User: The target is a GntR family transcriptional regulator from Actinomycetes.

Target sequence: MPRPAIEPPTPTGSTGLRLAPLDTSVDSHLQIKEVVYRRLVRAIVELELEPGRQLRERQLAEQMGVSKTPIREAIVRLEKEGLVTVAPYRGAIVRGYSHSDIREIYELRELLEGFCARRAAMQINDSDETDLRANVRRSRALLDQGATDDIPGLFDEFDRILYRQAAGHRIGGLLVELDLHLERLGNLTVGVPGRLDASVRQHEEIVTAITKRDPGAAEAACREHIRSVFADLINALPEQLTRISPA

Starting nanobody binder, numbered sequentially along its chain: QVQLVESGGGVVQAGGSLRLSCAASGSTESIIVMAWYRQAPGNVRRLVAAIYRGGTITNYEDSVRGRFTISRDNAENTVSLQMNSLKPEDTAIYYCNVKLKVVRGFYSSESWGQGTQVTVSS

The two are predicted to dock like this:
């Protein structure tokens, strides 16, 4: 028979720190704040809110069916993350990208993803290695068949397997932050002839180095791939984006 | 899936104007870029103009800049191309195109219209 409940212990150090229990009505508000924030992030990344767009708190509150408080709090977070600029007397403006912003984003991507490739060559488990090899074989097969619609999904899978090599590492959090910018830049890009072919080939080179357990070669191949992607991206951005950026 | 219906092509004298229109239906929430491409006989299909989801960022081929205007109506899910000061070298099949939000990097699904002939006679 289980015994009756044990009385909670008297707090030690009752003269020190004492935290009040959370208010459940505040918890409901915090959930709304997170929903608002995520919706605004998606709107910026998916270009509903373009670079240079002024964020009008009343308008956004009306459109989203919420008060202005969660809107303001979301904008503070967006500014901290570099998606919005807040200026005196002008309010919040969606940030664009300068050429140097894009270069810096891709330099960071190069370093972080290169690290993931290096770790993969050192310690990738058999299941993930099998998945990487299958991924590049499938990408190659689809490319050779001219059936390219599914290749971007295979590139996403490839990067997810690489990012898992940083699981439990602080770099993993940096990759998550970076990914929002990479998606947004991708949405701003039109027409890059030959990029699918180049990326399939470059992924094959990365996997070859990983399979050979050569960490230096894996890192170098991945960094070269990212530099190649940057070179194509920078030539495929709309002219107006580069003129908005210094704001 | 996104389906595209084009209209507005035809025959016009040099210096004249035409307006192309394209209506999108289906999963239109995913559309990031709406564009017009053209293909002259014996040539590859080339971008003429693109307009992004927010309606203010645009991209134009140099040879049409100042003469063509792309515009977008998100409520009607339509893209239009106003073509002014038309030249015989503008003669081509014009295709409506949409690019959906990226899956990874800068690749996404695209959808194409059937094409509409524009003929500019001297």
């Amino acid at each position: 028979m289980p015994r009756p409940a044990i009385e909670p212990p008297t707090p030690t150090g009752s003269t020190g720190l004492r935290l009040a229990p959370l208010d459940t009505s505040v918890d409901s508000h915090l959930q709304i704040k997170e929903v608002v924030y995520r919706r605004l992030v998606r709107a910026i990344v998916e270009l509903e809110l373009e670079p240079g767009r002024q964020l009008r708190e009343r308008q956004l509150a009306e459109q989203m069916g919420v008060s202005k408080t969660p809107i303001r709090e979301a904008i503070v977070r967006l500014e901290k993350e570099g998606l919005v600029t807040v200026a005196p007397y002008r309010g919040a403006i969606v940030r664009g990208y300068s050429h140097s912003d894009i270069r810096e984003i891709y330099e960071l991507r190069e370093l972080l993803e290169g690290f993931c490739a290096r770790r993969a060559a050192m310690q990738i488990n058999d299941s993930d290695e099998t998945d990487l090899r299958a991924n590049v074989r499938r990408s190659r097969a689809l490319l050779d068949q001219g059936a390219t619609d599914d290749i971007p999904g295979l590139f996403d899978e490839f990067d997810r397997i690489l990012y898992r090599q940083a699981a439990g590492h602080r770099i993993g959090g940096l990759l998550v932050e970076l990914d929002l910018h990479l998606e947004r830049l991708g949405n701003l890009t039109v027409g890059v002839p030959g990029r699918l072919d180049a990326s399939v080939r470059q992924h094959e080179e990365i996997v070859t180095a990983i399979t050979k357990r050569d960490p230096g070669a894996a890192e170098a191949a991945c960094r070269e791939h990212i530099r190649s992607v940057f070179a194509d991206l920078i030539n495929a951005l709309p002219e107006q984006l580069t003129r908005i950026s210094p704001a | 899936q996104v389906q595209l219906v084009e209209s507005g092509g035809g025959v016009v004298q040099a210096g004249g104007s035409l307006r192309l229109s394209c209506a999108a239906s289906g999963s239109t929430e995913s559309i990031i870029v709406m564009a017009w491409y053209r293909q002259a006989p014996g040539n590859v299909r080339r971008l003429v103009a693109a307009i992004y989801r927010g309606g203010t960022i645009t991209n134009y081929e140099d040879s049409v800049r100042g003469r063509f205007t792309i515009s977008r109506d998100n409520a009607e899910n339509t893209v239009s191309l106003q073509m002014n000061s038309l030249k015989p070298e503008d003669t081509a099949i014009y295709y409506c195109n949409v690019k959906l939000k990226v899956v990874r990097g800068f690749y996404s699904s695209e959808s194409w219209g059937q094409g509409t002939q524009v003929t500019v006679s001297s």

Expert: All structures and binding effects here are computed, not measured.

User: The binder's CDR3 residue Phe106 touches the target's Gly186, Thr189, Val192, Arg195, Val229 and Leu233. What happens to affinity on swapping phenylalanine 106 to tyrosine?

Expert: Predicted affinity holds steady, so the starting design remains the reference, the best so far. The tyrosine keeps the target's Val229, trades the other contacts for Arg109 and hydrogen-bonds to His225. Gains and losses probably cancel.

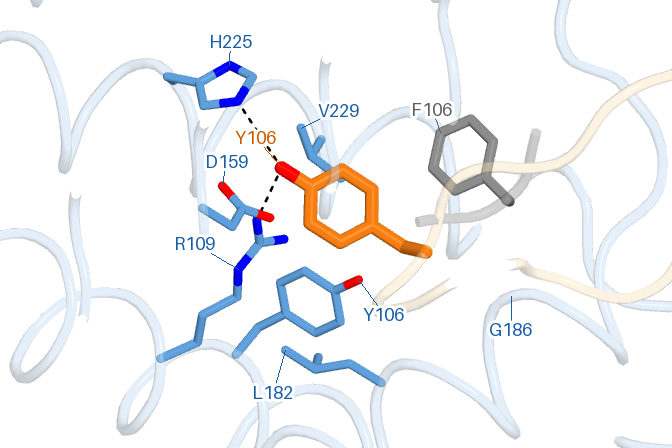
Phenylalanine 106 to tyrosine, with the old side chain gray, the new one orange and target residues, including Arg109, His225 and Val229, blue. Dashes in these pictures mark polar contacts in a single prediction; a bond that most other predictions lack is treated as absent in the text.

User: Ile32, in CDR1, rests against the target's Glu46, Leu47 and Asn187. Does isoleucine 32 to lysine weaken or strengthen the association?

Expert: It is predicted to weaken it greatly. Lysine only grazes Asn187, and the binder's Arg53 loses its salt bridge to the target's Glu48. Despite the acids nearby, this spot seems to suit a compact hydrophobic group.

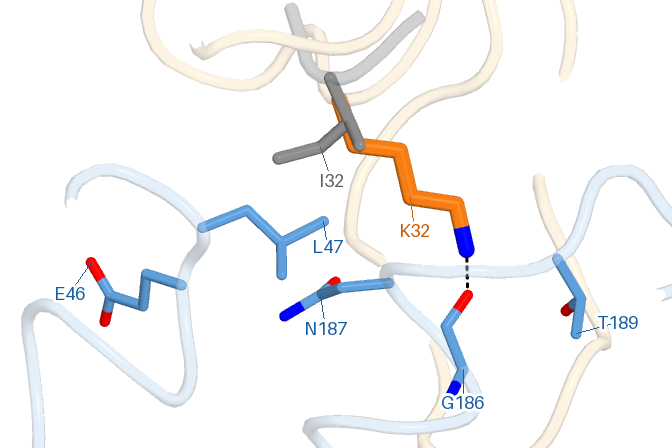
Isoleucine 32 to lysine, near the target's Glu46, Leu47 and Asn187.

User: Tyr107, in CDR3, contacts the target's Pro152, Arg195 and Leu196 and hydrogen-bonds to the Arg195 backbone. Is my colleague right that tyrosine 107 to methionine binds more poorly than the reference?

Expert: No, predicted binding is comparable, and the reference stays. Methionine gives up the hydrogen bond but keeps those neighbors and adds the target's Phe155. Its flexible, nonpolar chain probably compensates by fitting this largely hydrophobic patch.

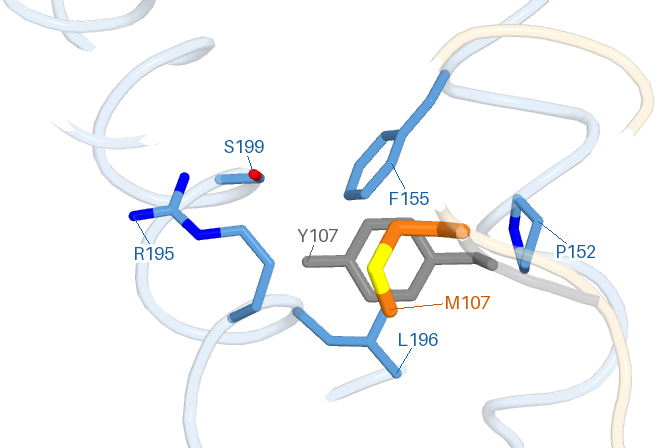
Tyrosine 107 to methionine, among the target's Pro152, Phe155, Arg195 and Leu196.

User: The backbone of Thr58, in CDR2, hydrogen-bonds to the target's Gln240. Is threonine 58 to isoleucine likely to harm binding?

Expert: No, it is expected to be neutral, and it is not kept. Isoleucine makes the same backbone bond, which may be why the side chain matters little.

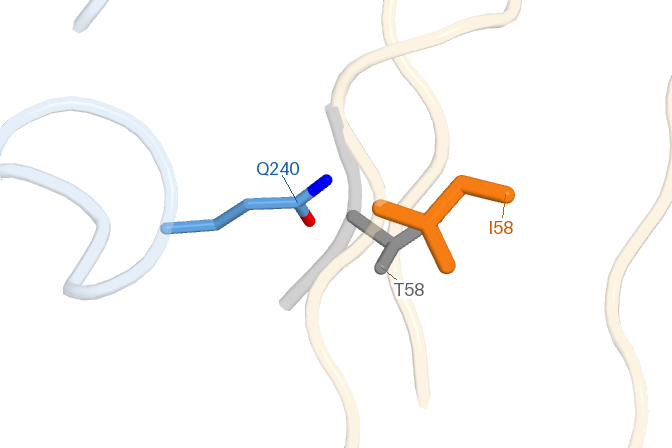
Threonine 58 to isoleucine, beside the target's Gln240.

User: Back at Ile32, with its contacts to the target's Glu46, Leu47 and Asn187, how does affinity respond to isoleucine 32 to proline?

Expert: Computed affinity falls. Proline retains only Asn187, and the binder's Lys101 loses its salt bridge to the target's Glu46. The ring is probably too short to fill the space and may also constrain the loop.

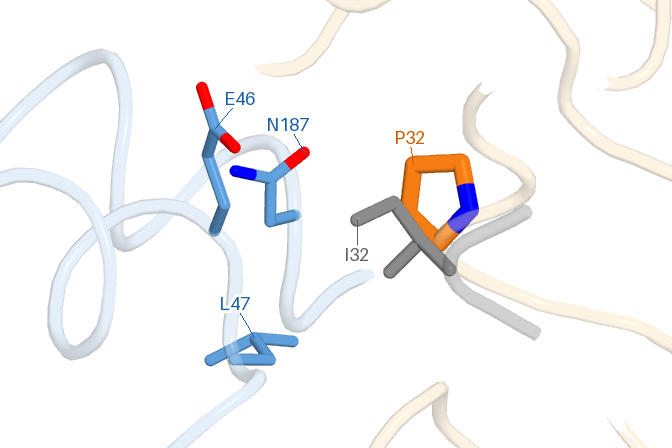
Isoleucine 32 to proline, near the target's Glu46, Leu47 and Asn187.

User: At that same site, does isoleucine 32 to phenylalanine strengthen or weaken the association?

Expert: It weakens the modelled association. Phenylalanine still reaches the target's Glu46, Leu47 and Asn187, but the binder's Arg53 loses its bridge to Glu48, and its Val102 loses Glu183 and Gly186. The bulkier ring may displace its neighbors, suggesting that shape matters as well as hydrophobicity.

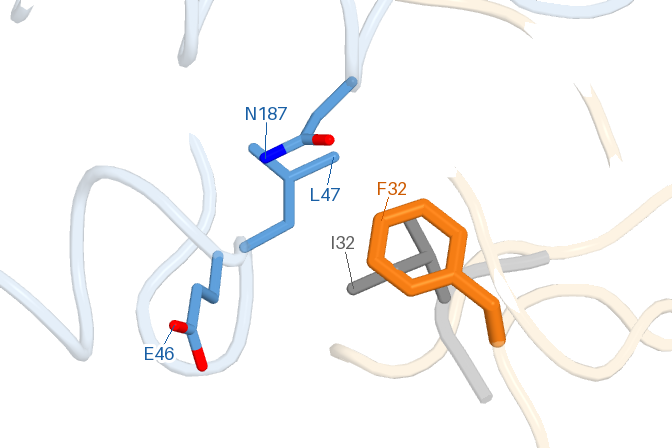
Isoleucine 32 to phenylalanine, alongside the target's Glu46, Leu47 and Asn187.

User: Ile57, in CDR2, lies against the target's Glu50, Pro51, Pro238 and Gln240, with a backbone hydrogen bond to Glu50. My colleague expects isoleucine 57 to asparagine to bind less well than the reference. Is that so?

Expert: Yes, predicted binding is far poorer. Asparagine hydrogen-bonds to Glu50 but leaves the prolines and Gln240, and the binder's Thr58 also lets go of Gln240. A polar amide apparently cannot replace nonpolar contact with proline rings.

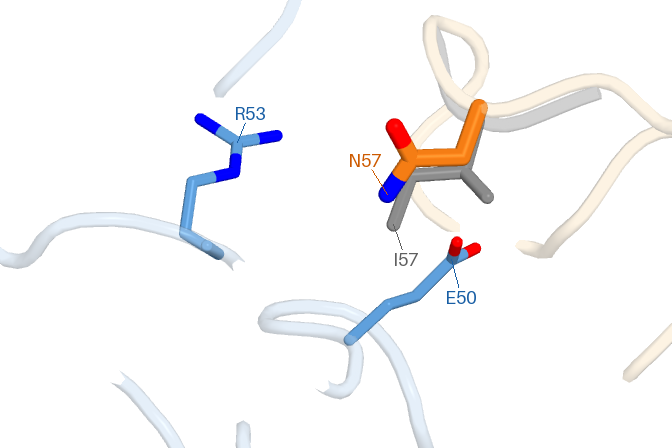
Isoleucine 57 to asparagine near the target's Glu50 and Arg53, with the old binder laid onto the new pose.

User: Lys99, in CDR3, hydrogen-bonds to the backbone of the target's Gly186 and Thr189. Would lysine 99 to tyrosine be harmful?

Expert: Yes, it is predicted to be very harmful. Tyrosine instead meets the target's Val190 and Gly191, bonding to the latter's backbone. A rigid ring probably fits poorly where a slender amine-tipped chain can reach backbone carbonyls.

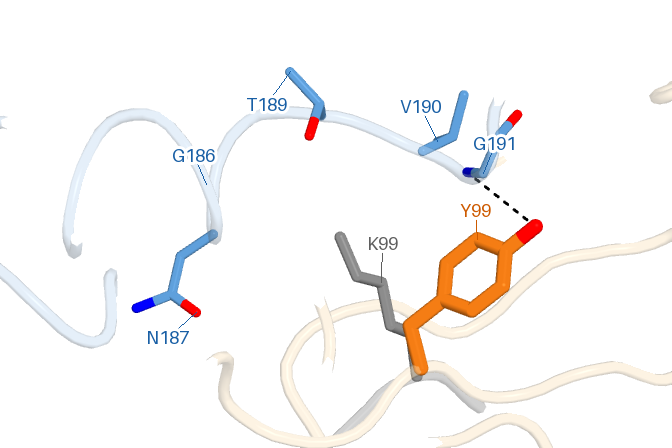
Lysine 99 to tyrosine, along the target's Gly186, Thr189, Val190 and Gly191.

User: Tyr107 sits against the target's Pro152, Arg195 and Leu196. What does tyrosine 107 to histidine do to affinity?

Expert: Predicted affinity rises, and this mutant becomes the reference. Histidine leaves Arg195, keeps Pro152 and Leu196, adds the target's Phe155 and hydrogen-bonds to its Ser199. Methionine also reaches Phe155 without a gain, so the advantage may lie in a small ring that can both fit the patch and bond to the serine.

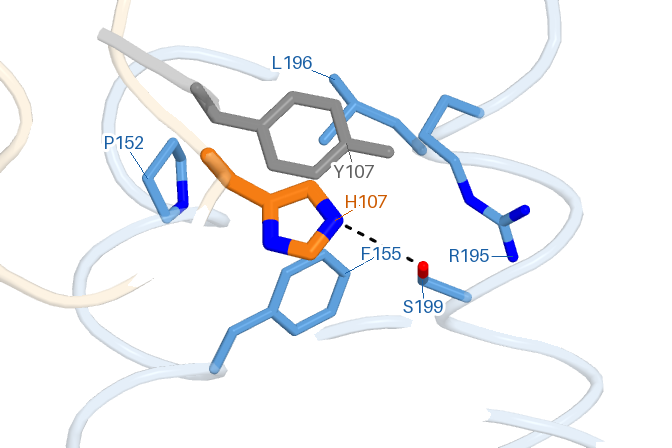
Tyrosine 107 to histidine, among the target's Pro152, Phe155, Leu196 and Ser199.

User: In this reference, CDR2 residue Asn59 touches the target's Pro238. Does asparagine 59 to aspartate weaken or strengthen the association?

Expert: The prediction is that it weakens it. Aspartate forms a salt bridge with the target's Arg243, but both it and the binder's Tyr52 lose Pro238, and Ile57 loses its backbone bond to the target's Glu50. The new charge pair seems to draw CDR2 out of position.

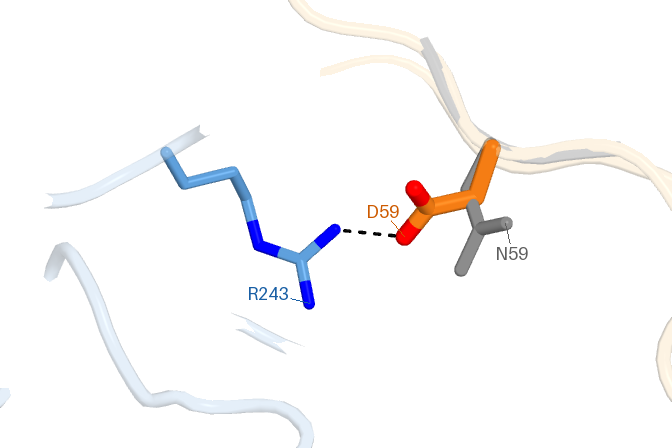
Asparagine 59 to aspartate near the target's Arg243, with the old binder laid onto the new pose.

User: The binder's Arg53, in CDR2, forms salt bridges with the target's Glu46 and Glu48, bonds to the Glu46 backbone and touches Leu47. Is it true, as my colleague thinks, that arginine 53 to glutamate binds more poorly than the reference?

Expert: Yes, by a wide margin in the predictions. Glutamate merely brushes Glu46 and Glu50, and the binder's Gly54, Gly55 and Thr56 lose backbone bonds to the target's Leu47 and Glu50. Repulsion from this acidic stretch likely pushes the loop away.

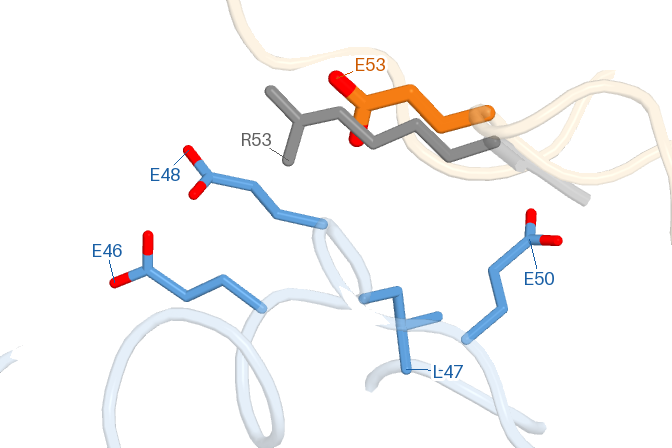
Arginine 53 to glutamate, facing the target's Glu46, Leu47, Glu48 and Glu50.

User: Val102, in CDR3, nestles against the target's Glu183, Gly186 and Asn187, with a backbone hydrogen bond to Asn187. Is valine 102 to arginine likely to hurt binding?

Expert: Yes, it is expected to hurt. Arginine gives up all of these and touches the target's Pro152 instead, with no salt bridge to Glu183. It is probably too long for a spot so close to the helix.

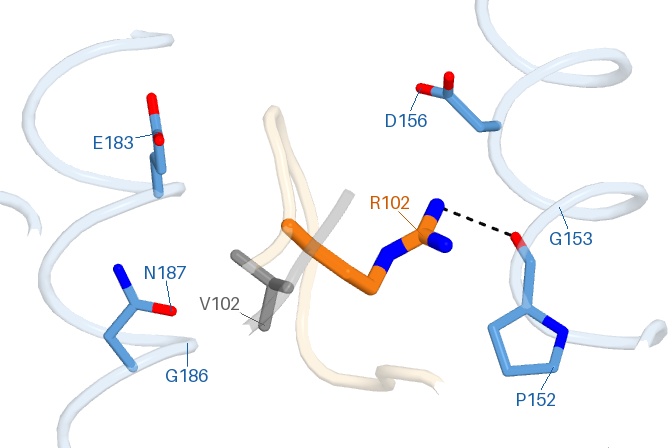
Valine 102 to arginine, near the target's Pro152, Glu183, Gly186 and Asn187.

User: Returning to Asn59, which touches the target's Pro238, what happens to affinity with asparagine 59 to glycine?

Expert: Modelled affinity falls. Glycine makes only glancing contact with the target's Gln240, and the binder's Ile57 also slips off Pro238. Both swaps at position 59 loosen the hold on that proline, so asparagine may help seat CDR2 there.

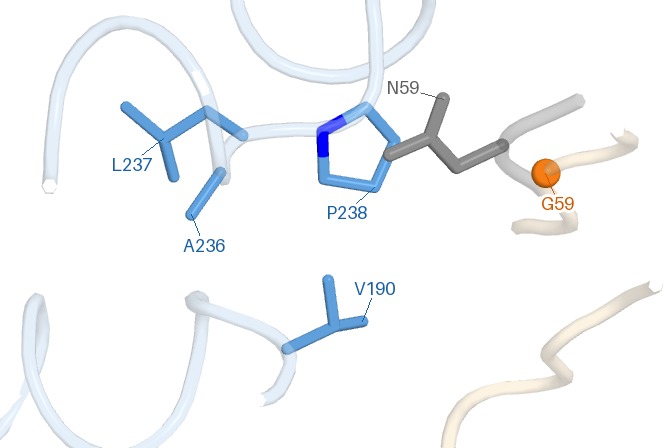
Asparagine 59 to glycine, near the target's Ala236, Leu237 and Pro238.

User: In the reference, CDR3 residue Ser109 hydrogen-bonds to the backbone of the target's Asp149. Does serine 109 to glycine weaken or strengthen the association?

Expert: It is predicted to strengthen it, making this mutant the new reference. Glycine has no lasting target contact. The binder's Lys99 loses its bonds to the target's Gly186 and Thr189, while its Tyr52 gains contact with Thr189, and its Thr56 and Thr58 gain bonds to Gln240. Added flexibility may let the loops resettle, though the contacts do not clearly explain the gain.

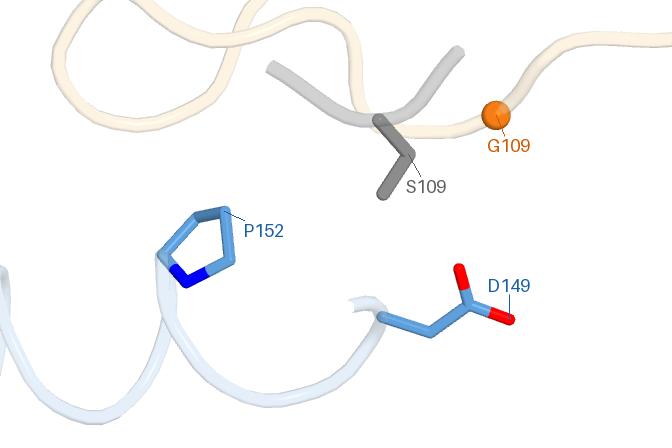
Serine 109 to glycine, near the target's Asp149 and Pro152.

User: Which design is best overall, and what does this target want from a binder?

Expert: The best carries tyrosine 107 to histidine and serine 109 to glycine. It is predicted to bind far better than the start, with a confidently modelled interface.

Final sequence: QVQLVESGGGVVQAGGSLRLSCAASGSTESIIVMAWYRQAPGNVRRLVAAIYRGGTITNYEDSVRGRFTISRDNAENTVSLQMNSLKPEDTAIYYCNVKLKVVRGFHSGESWGQGTQVTVSS

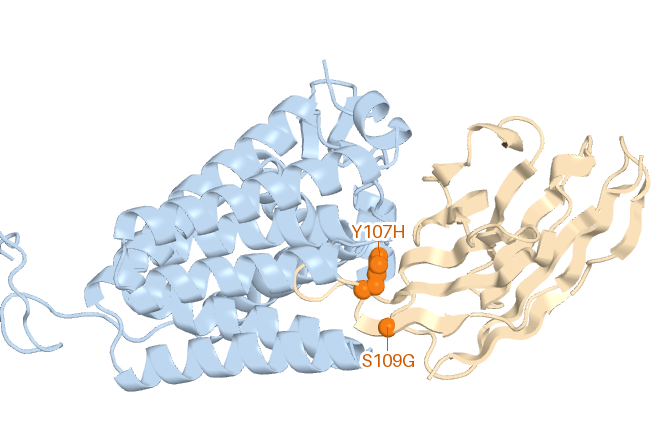
The final complex, with the target pale blue, the binder pale orange and the side chains that differ from the start as orange spheres.

The predictions favor a CDR2 seated on the target's acidic stretch: the binder's Arg53 pairs with Glu46 and Glu48, and the backbone of its residues 54 to 57 bonds to Leu47 and Glu50. They favor branched hydrophobic side chains at binder positions 32, 57 and 102, with lysine at 99 and asparagine at 59. Though untested by swaps, the binder's Tyr52 lies against the target's Leu188 and Pro238, its Lys101 pairs with Glu46, and its Arg104 with Asp159 and Asp179.

Histidine at 107 and glycine at 109 are favored, but CDR3 contacts shift. In the final model, the binder's Phe106 takes over the target's Pro152, Phe155 and Leu196 patch, while His107 bonds to the Thr189 backbone, so the Ser199 bond looks dispensable. Binder positions 58 and 106 tolerate isoleucine and tyrosine, respectively.

The predictions argue against acids at 53 or 59, glycine at 59, a polar amide at 57, a bulky ring at 32 or 99, proline at 32, and long charged chains at 32 or 102.